An arginine on one helix of the target, a tetratricopeptide repeat protein from fabids, meets both chains of an antibody Fv. Light-chain polar groups engage its charged tip, while phenylalanines from both chains lie against it.

Target sequence: MLFQVDLLLGKAYSDWGHINDAVSVYDRLISSHPDDFRGYLAKGIILKENGKVGDAERMFIQARFFAPENAKALVDRFARQ

Starting Fv: VH: QVQLVQSGAEVKKPGSSVKVSCKASGGSISRSAVSWVRQAPGQGLEWMGWIIPIYEVENYAQKFQGRVIITADESSNTAYMELNSLKSEDTAVYYCAKPLNDNWYIIVFFGDFALDIWGQGTMVTVSS VL: DIVLTQTPLSLPVSLGDQASISCRSSQSLLDSDGNTYLHWYLQKPGQSPKLLIYKVSNRASGVPDRFSGSGSGTDFTLKISRVEAEDLGVYFCSQTLQFFPITFGAGTKLELK

Predicted complex (target, then binder):
């Protein structure tokens, strides 16, 4: 529940234009679940949507590293966008 | 509510390709995920892949990787499934289906892919 | 891939009977988010599948309360408390565990004796 809530909260902040608050939420999520690729992927997506392409690429690299084999293609598809 | 209407039945020869369409009405598919599922005569359901139309991000079942192409056209609110190098084993009814939830974020990150809305199915027959 | 094994494959009933269908998964369908991603569909002859139950025990909109789902981990059950003629058809379990290909059980045909 906390993981799901933080994922959605970060997206809501990004949609509201509060990118720094969104990043703070995802950094907390990553800190509490450092081997769950979803935090890195979510952060990468919102950074890219907000024009922070270099920071997003660093997140997609981390997402790919932690992703299980069956999720790596999904990460790569979002990174190519 | 949202309805999915598929293209008509097709008869194909081995080695050819088929492209099935899935047009949505009563709502946009752009922020959702559209899956393709097939059912051979007298057999069960087999998932082929999905697409998130707004990002054009697709995910294929390994069995179909390299033979299937799933696309979407947001302007016509239509998803497509193309299956290449057809064999007699590809004879099946092909369904498009989507979850009721239009939030691709929930679908992708939480696995909420329970398929609530289904097209009527498209029979594809592959015979020599 | 996650394999779903349904039993029985055919379930003959009389109208008004209680029916029970089992689905077993080759691995746990419990995700780290606390949800279990096991769903049930009914396919009537000549029709598309229809979602009955999602995430183990939640009835989809318009599904009568005579349908109930239960289970956890790898073992799941769909029950029909009083079978009606409109309930006849093939029942499929399905899983959507995150980042796995979606898979279906082979189906259980509910039919009249």

That arginine is R38. Numbering runs sequentially along each chain, not by an antibody scheme, and residues without a heavy-chain or light-chain label belong to the target. All structures and outcomes here are model predictions, not experimental results. Each variant is built on, and compared with, the incumbent: the best design so far.

What does heavy-chain V57->D do in CDR-H2? It is predicted to be harmless but no help, so the starting design stays. Valine rests against target R77, F78 and Q81, whereas aspartate forms a salt bridge with R77. Heavy-chain E58 loses its own bridge to that arginine, and other contacts shift, so gains and losses may cancel.

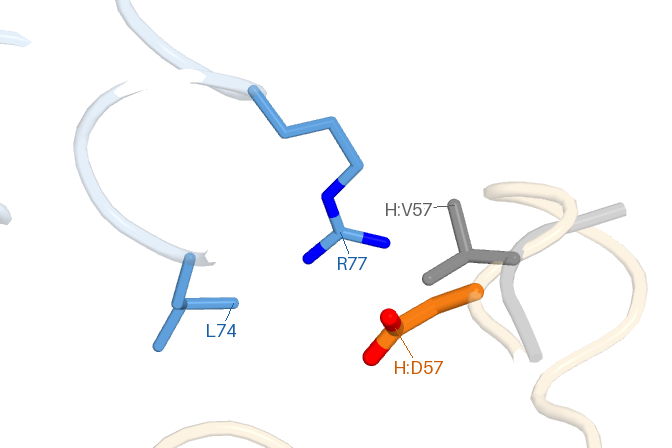
Heavy-chain V57->D near target L74 and R77, with the old binder laid onto the new pose, the old side chain gray, the new one orange and target residues blue. Throughout, dashed lines are the polar contacts of just the one model drawn; the description keeps to bonds found in a majority of the models.

How does heavy-chain Y105->F fare in CDR-H3? The predicted effect is positive, and this variant becomes the incumbent. Removing the hydroxyl gives up a hydrogen bond to target Y26, but the ring keeps L7 and K11 and adds L8. This leucine-rich patch seems to suit a nonpolar ring, perhaps because the hydrogen bond does not repay the cost of taking a hydroxyl out of water.

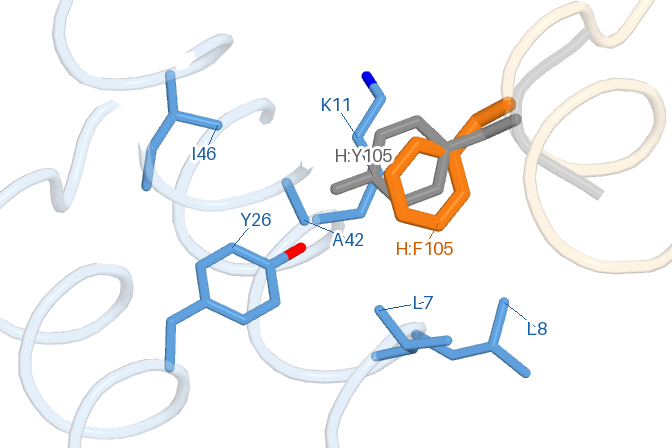
Heavy-chain Y105->F among target L7, L8, K11 and Y26.

What follows from heavy-chain I52->Y in CDR-H2? It is predicted to weaken binding and is dropped. Neither side chain makes steady contact with the target. Elsewhere, R38 trades a hydrogen bond from light-chain Q98 for a backbone one with heavy-chain F109, which does not clearly explain the result.

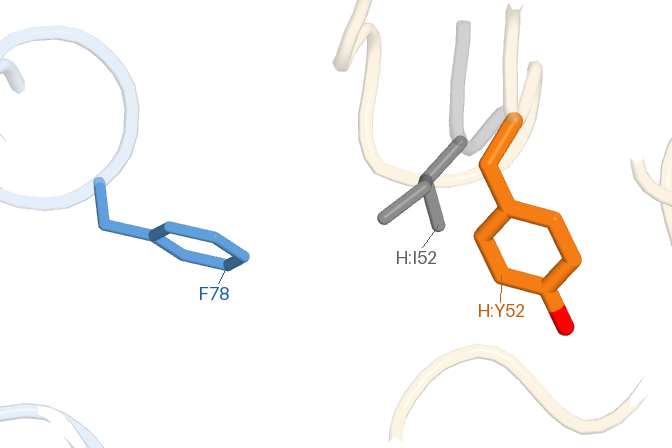
Heavy-chain I52->Y with target F78.

What about heavy-chain F109->Q in CDR-H3? The predicted effect is negative, so phenylalanine stays. Its ring lies among target L7, R38, L41, A42 and I45. Glutamine keeps only R38, adding a backbone hydrogen bond there. A flexible polar amide is probably a poor filler for this largely hydrophobic pocket.

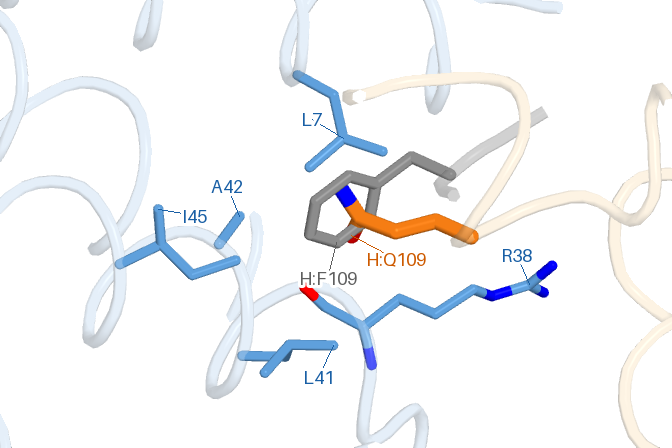
Heavy-chain F109->Q among target L7, R38, L41, A42 and I45.

How do heavy-chain V108->I in CDR-H3 and light-chain D33->T in CDR-L1 perform together? They are predicted to strengthen binding greatly, and both enter the incumbent. Isoleucine only grazes target L74, much as valine grazes L74 and F78. Threonine settles against Q4, which aspartate hardly reaches, and light-chain F100 gains contact with N70. Closer packing by a neutral side chain may contribute, but this variant cannot divide the credit.

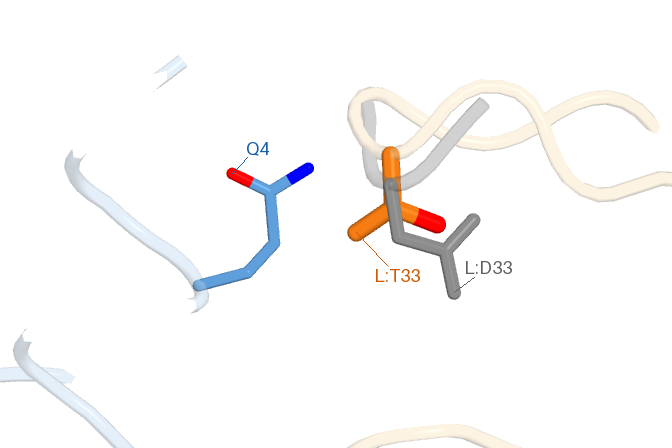
Light-chain D33->T beside target Q4.

Does heavy-chain I107->L in CDR-H3 make a difference? It is predicted to be harmful and is not kept. Neither isomer steadily touches the target, yet light-chain F99 loses R38 and light-chain F100 loses N70. Moving the side chain's branch point may reshape the loop and disturb its neighbours.

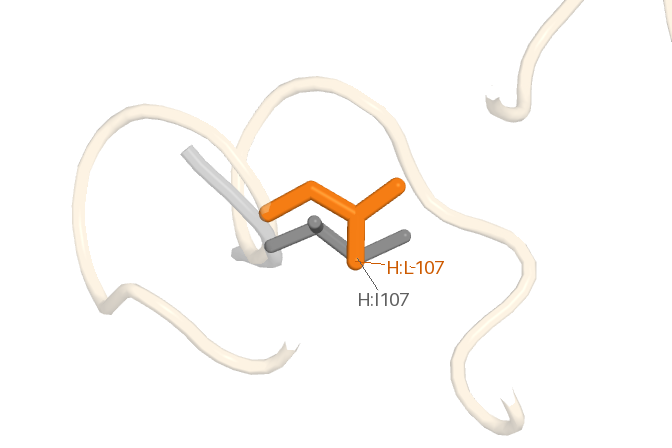
Heavy-chain I107->L, with no target residue close enough to be drawn.

What comes of pairing heavy-chain E56->H in CDR-H2 with heavy-chain F109->Y? The predicted effect is strongly negative, and neither is retained. Histidine makes a backbone hydrogen bond to target R77, which glutamate only brushes. Tyrosine keeps most of the phenylalanine's contacts and hydrogen-bonds to R38 and the backbone of A42, but loses I45. A hydroxyl may sit badly in that pocket, though the histidine could share the blame.

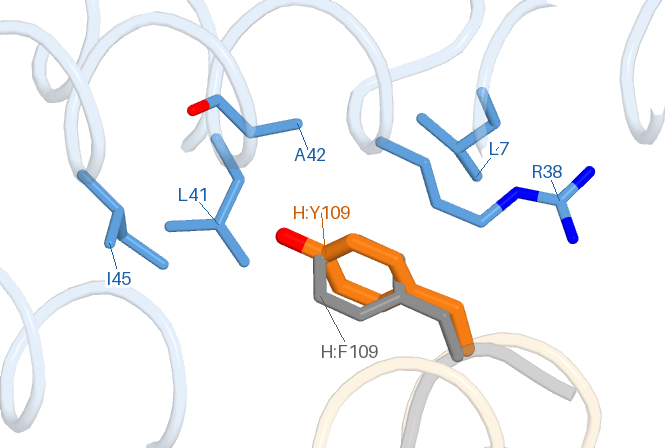
Heavy-chain F109->Y among target L7, R38, L41, A42 and I45.

What happens with heavy-chain E58->Q in CDR-H2? Binding is predicted to weaken, so the incumbent stands. Glutamate lies along target R77 and forms a salt bridge with it, while glutamine offers only hydrogen bonds. Since the two are similar in size, the negative charge is probably what matters.

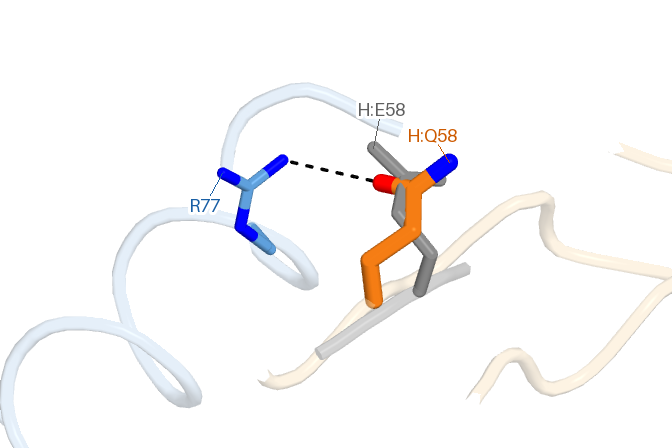
Heavy-chain E58->Q beside target R77.

How does the design respond to heavy-chain Y55->F in CDR-H2 plus light-chain T33->D? The pair is predicted to be harmful and is set aside. Phenylalanine touches target E49 and F78 but cannot make tyrosine's hydrogen bond to E49. The restored aspartate still meets Q4. Either the missing polar partner for E49 or the returning charge could be responsible.

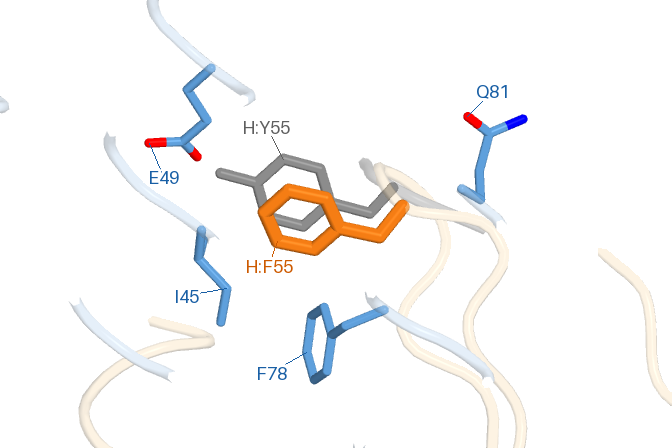
Heavy-chain Y55->F near target I45, E49, F78 and Q81.

What is the effect of heavy-chain F110->G in CDR-H3? It is predicted to weaken binding sharply and is discarded. The ring covers target Q4, L7 and L8, whereas glycine makes just a backbone hydrogen bond to Q4. The mutation probably uncovers the leucines and may also loosen the loop.

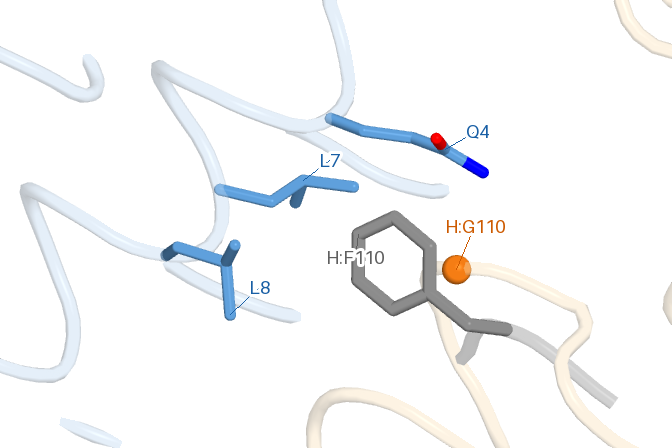
Heavy-chain F110->G beside target Q4, L7 and L8.

And heavy-chain F110->W? The predicted effect is strongly negative, leaving the incumbent in place. Tryptophan still reaches target Q4 and L8 but loses L7. The larger ring apparently cannot seat itself as phenylalanine does, suggesting that shape matters more here than hydrophobic bulk.

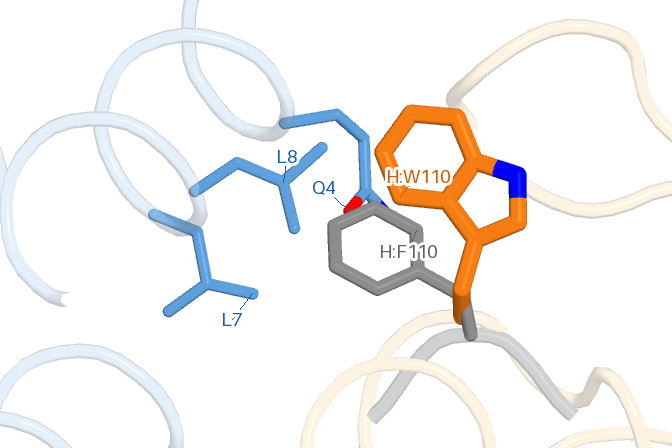
Heavy-chain F110->W beside target Q4, L7 and L8.

What results from heavy-chain F105->D together with light-chain S32->W in CDR-L1? The combination is predicted to be very harmful and is rejected. In the incumbent, the phenylalanine contacts target L7, L8, K11 and A42, and the serine skims Q4 and R38. The variant cannot be placed reliably on the target, so its contacts are unknown. A charge among leucines and crowding by tryptophan are both plausible causes.

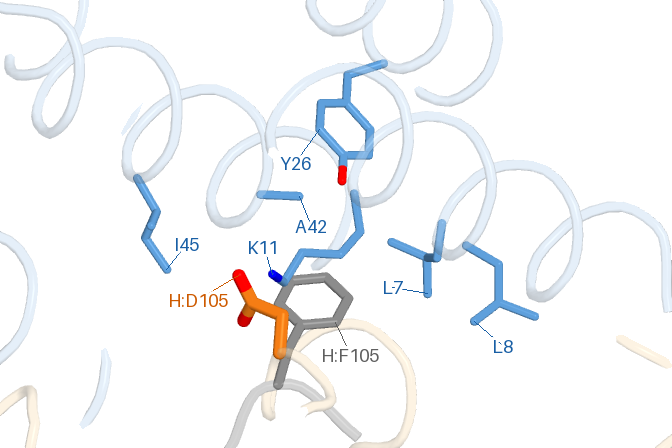
Heavy-chain F105->D with target L7, L8, K11 and A42.

Where does heavy-chain F110->Y lead? Predicted binding is much weaker, and phenylalanine remains. Tyrosine preserves the contacts with target Q4, L7 and L8 and even hydrogen-bonds to the Q4 backbone, while light-chain F100 loses N70. These changes hardly account for so large an effect, although partly burying a hydroxyl may be costly.

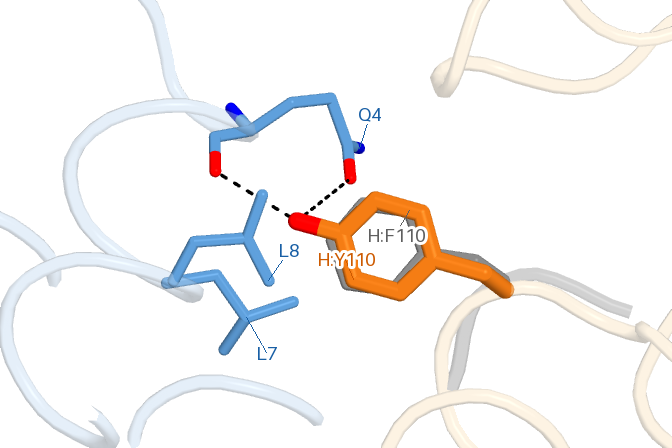
Heavy-chain F110->Y beside target Q4, L7 and L8.

How does light-chain F99->L fare in CDR-L3? It is predicted to be very harmful and is not carried forward. Phenylalanine spans target F37, R38, A71 and L74. Leucine holds only F37 and the backbone hydrogen bond to N70. It is still hydrophobic, but seems to lack the reach and flat face needed to bridge these helices.

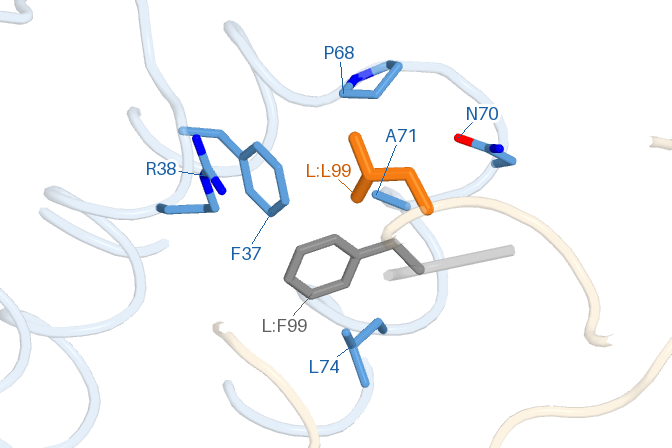
Light-chain F99->L among target F37, R38, N70, A71 and L74.

What does heavy-chain Y55->K bring? It is predicted to be helpful and joins the incumbent. Tyrosine touches and hydrogen-bonds to target E49, and lysine replaces this with a salt bridge. Elsewhere, heavy-chain N59 gains L74 while heavy-chain W104 loses I45. A complementary charge for the glutamate is the likeliest source of the improvement.

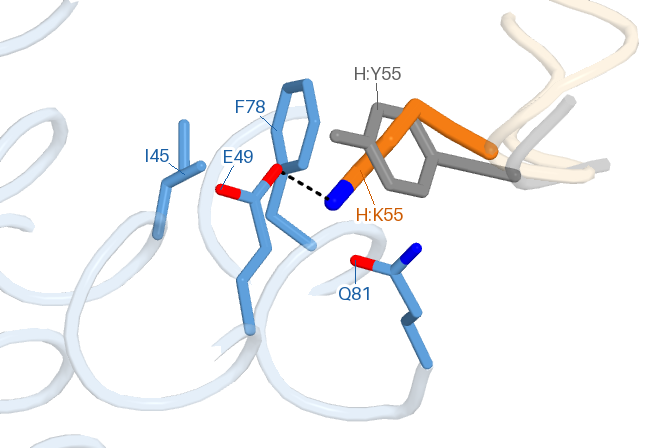
Heavy-chain Y55->K near target I45, E49, F78 and Q81.

What about heavy-chain I108->T? The predicted effect is negative, so isoleucine stays. Threonine rests against target F78, in place of isoleucine's glancing contact with L74. However, heavy-chain N59 loses L74, heavy-chain F110 loses L8 and light-chain T33 loses Q4. The smaller, more polar residue may shift the loop at the expense of packing elsewhere.

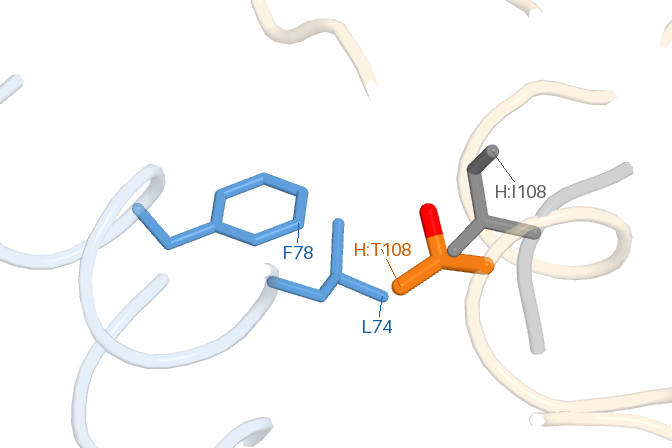
Heavy-chain I108->T near target L74 and F78.

Does light-chain T33->Y change anything? It is predicted to be harmless, with no clear gain, and the incumbent keeps threonine. Tyrosine retains target Q4, adds F3 and R38, and hydrogen-bonds to the arginine, while heavy-chain N59 loses L74. The position appears to have room for a ring, but extra contacts need not mean a better design.

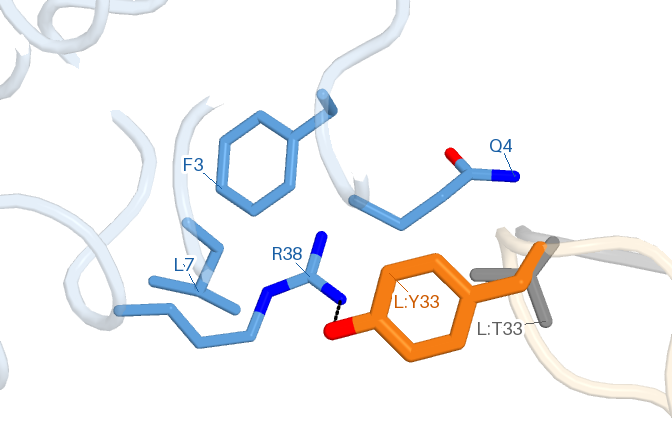
Light-chain T33->Y near target F3, Q4, L7 and R38.

How does heavy-chain F109->W turn out? It is predicted to weaken binding greatly and is dropped. Tryptophan keeps target L7, R38, L41 and A42 but loses I45. Nearby, heavy-chain F105 loses A42 and heavy-chain I106 loses L8, as though the bigger ring pushes its neighbours off the surface. Glutamine and tyrosine also miss I45, suggesting a pocket closely matched to phenylalanine.

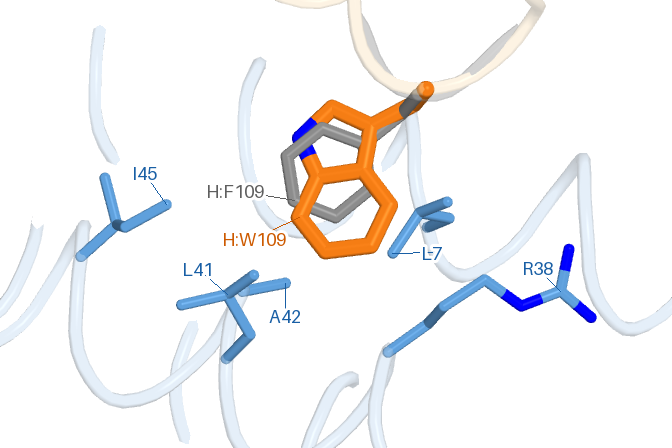
Heavy-chain F109->W among target L7, R38, L41, A42 and I45.

The best design overall carries heavy-chain Y55->K, heavy-chain Y105->F, heavy-chain V108->I and light-chain D33->T. It is predicted to bind far better than the starting Fv, and its interface is modelled with confidence.

Final Fv: VH: QVQLVQSGAEVKKPGSSVKVSCKASGGSISRSAVSWVRQAPGQGLEWMGWIIPIKEVENYAQKFQGRVIITADESSNTAYMELNSLKSEDTAVYYCAKPLNDNWFIIIFFGDFALDIWGQGTMVTVSS VL: DIVLTQTPLSLPVSLGDQASISCRSSQSLLDSTGNTYLHWYLQKPGQSPKLLIYKVSNRASGVPDRFSGSGSGTDFTLKISRVEAEDLGVYFCSQTLQFFPITFGAGTKLELK

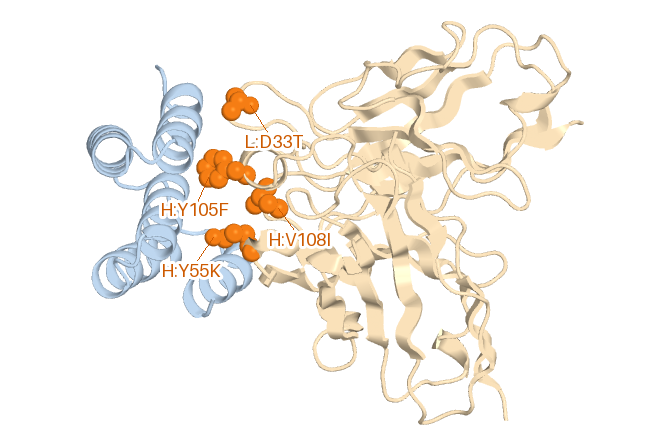
The whole final complex, with the target pale blue, the binder pale orange and the side chains that differ from the start as orange spheres.

The predictions favor a core of plain phenyl rings: heavy-chain F105 against L7 and K11, heavy-chain F109 in the pocket running from L7 and R38 to I45, heavy-chain F110 over Q4, L7 and L8, and light-chain F99 between F37 and L74. Around this core they favor complementary charges, with heavy-chain K55 facing E49 and heavy-chain E58 facing R77. Isoleucine suits heavy-chain positions 107 and 108, and light-chain position 33 accepts neutral threonine or tyrosine.

They argue against shrinking, enlarging or adding polarity to the core rings where this is tested, even when a new hydrogen bond appears. They also disfavor neutralizing heavy-chain E58, and suggest caution at heavy-chain I52 and heavy-chain I107, where mutations are predicted to do harm without any steady contact with the target.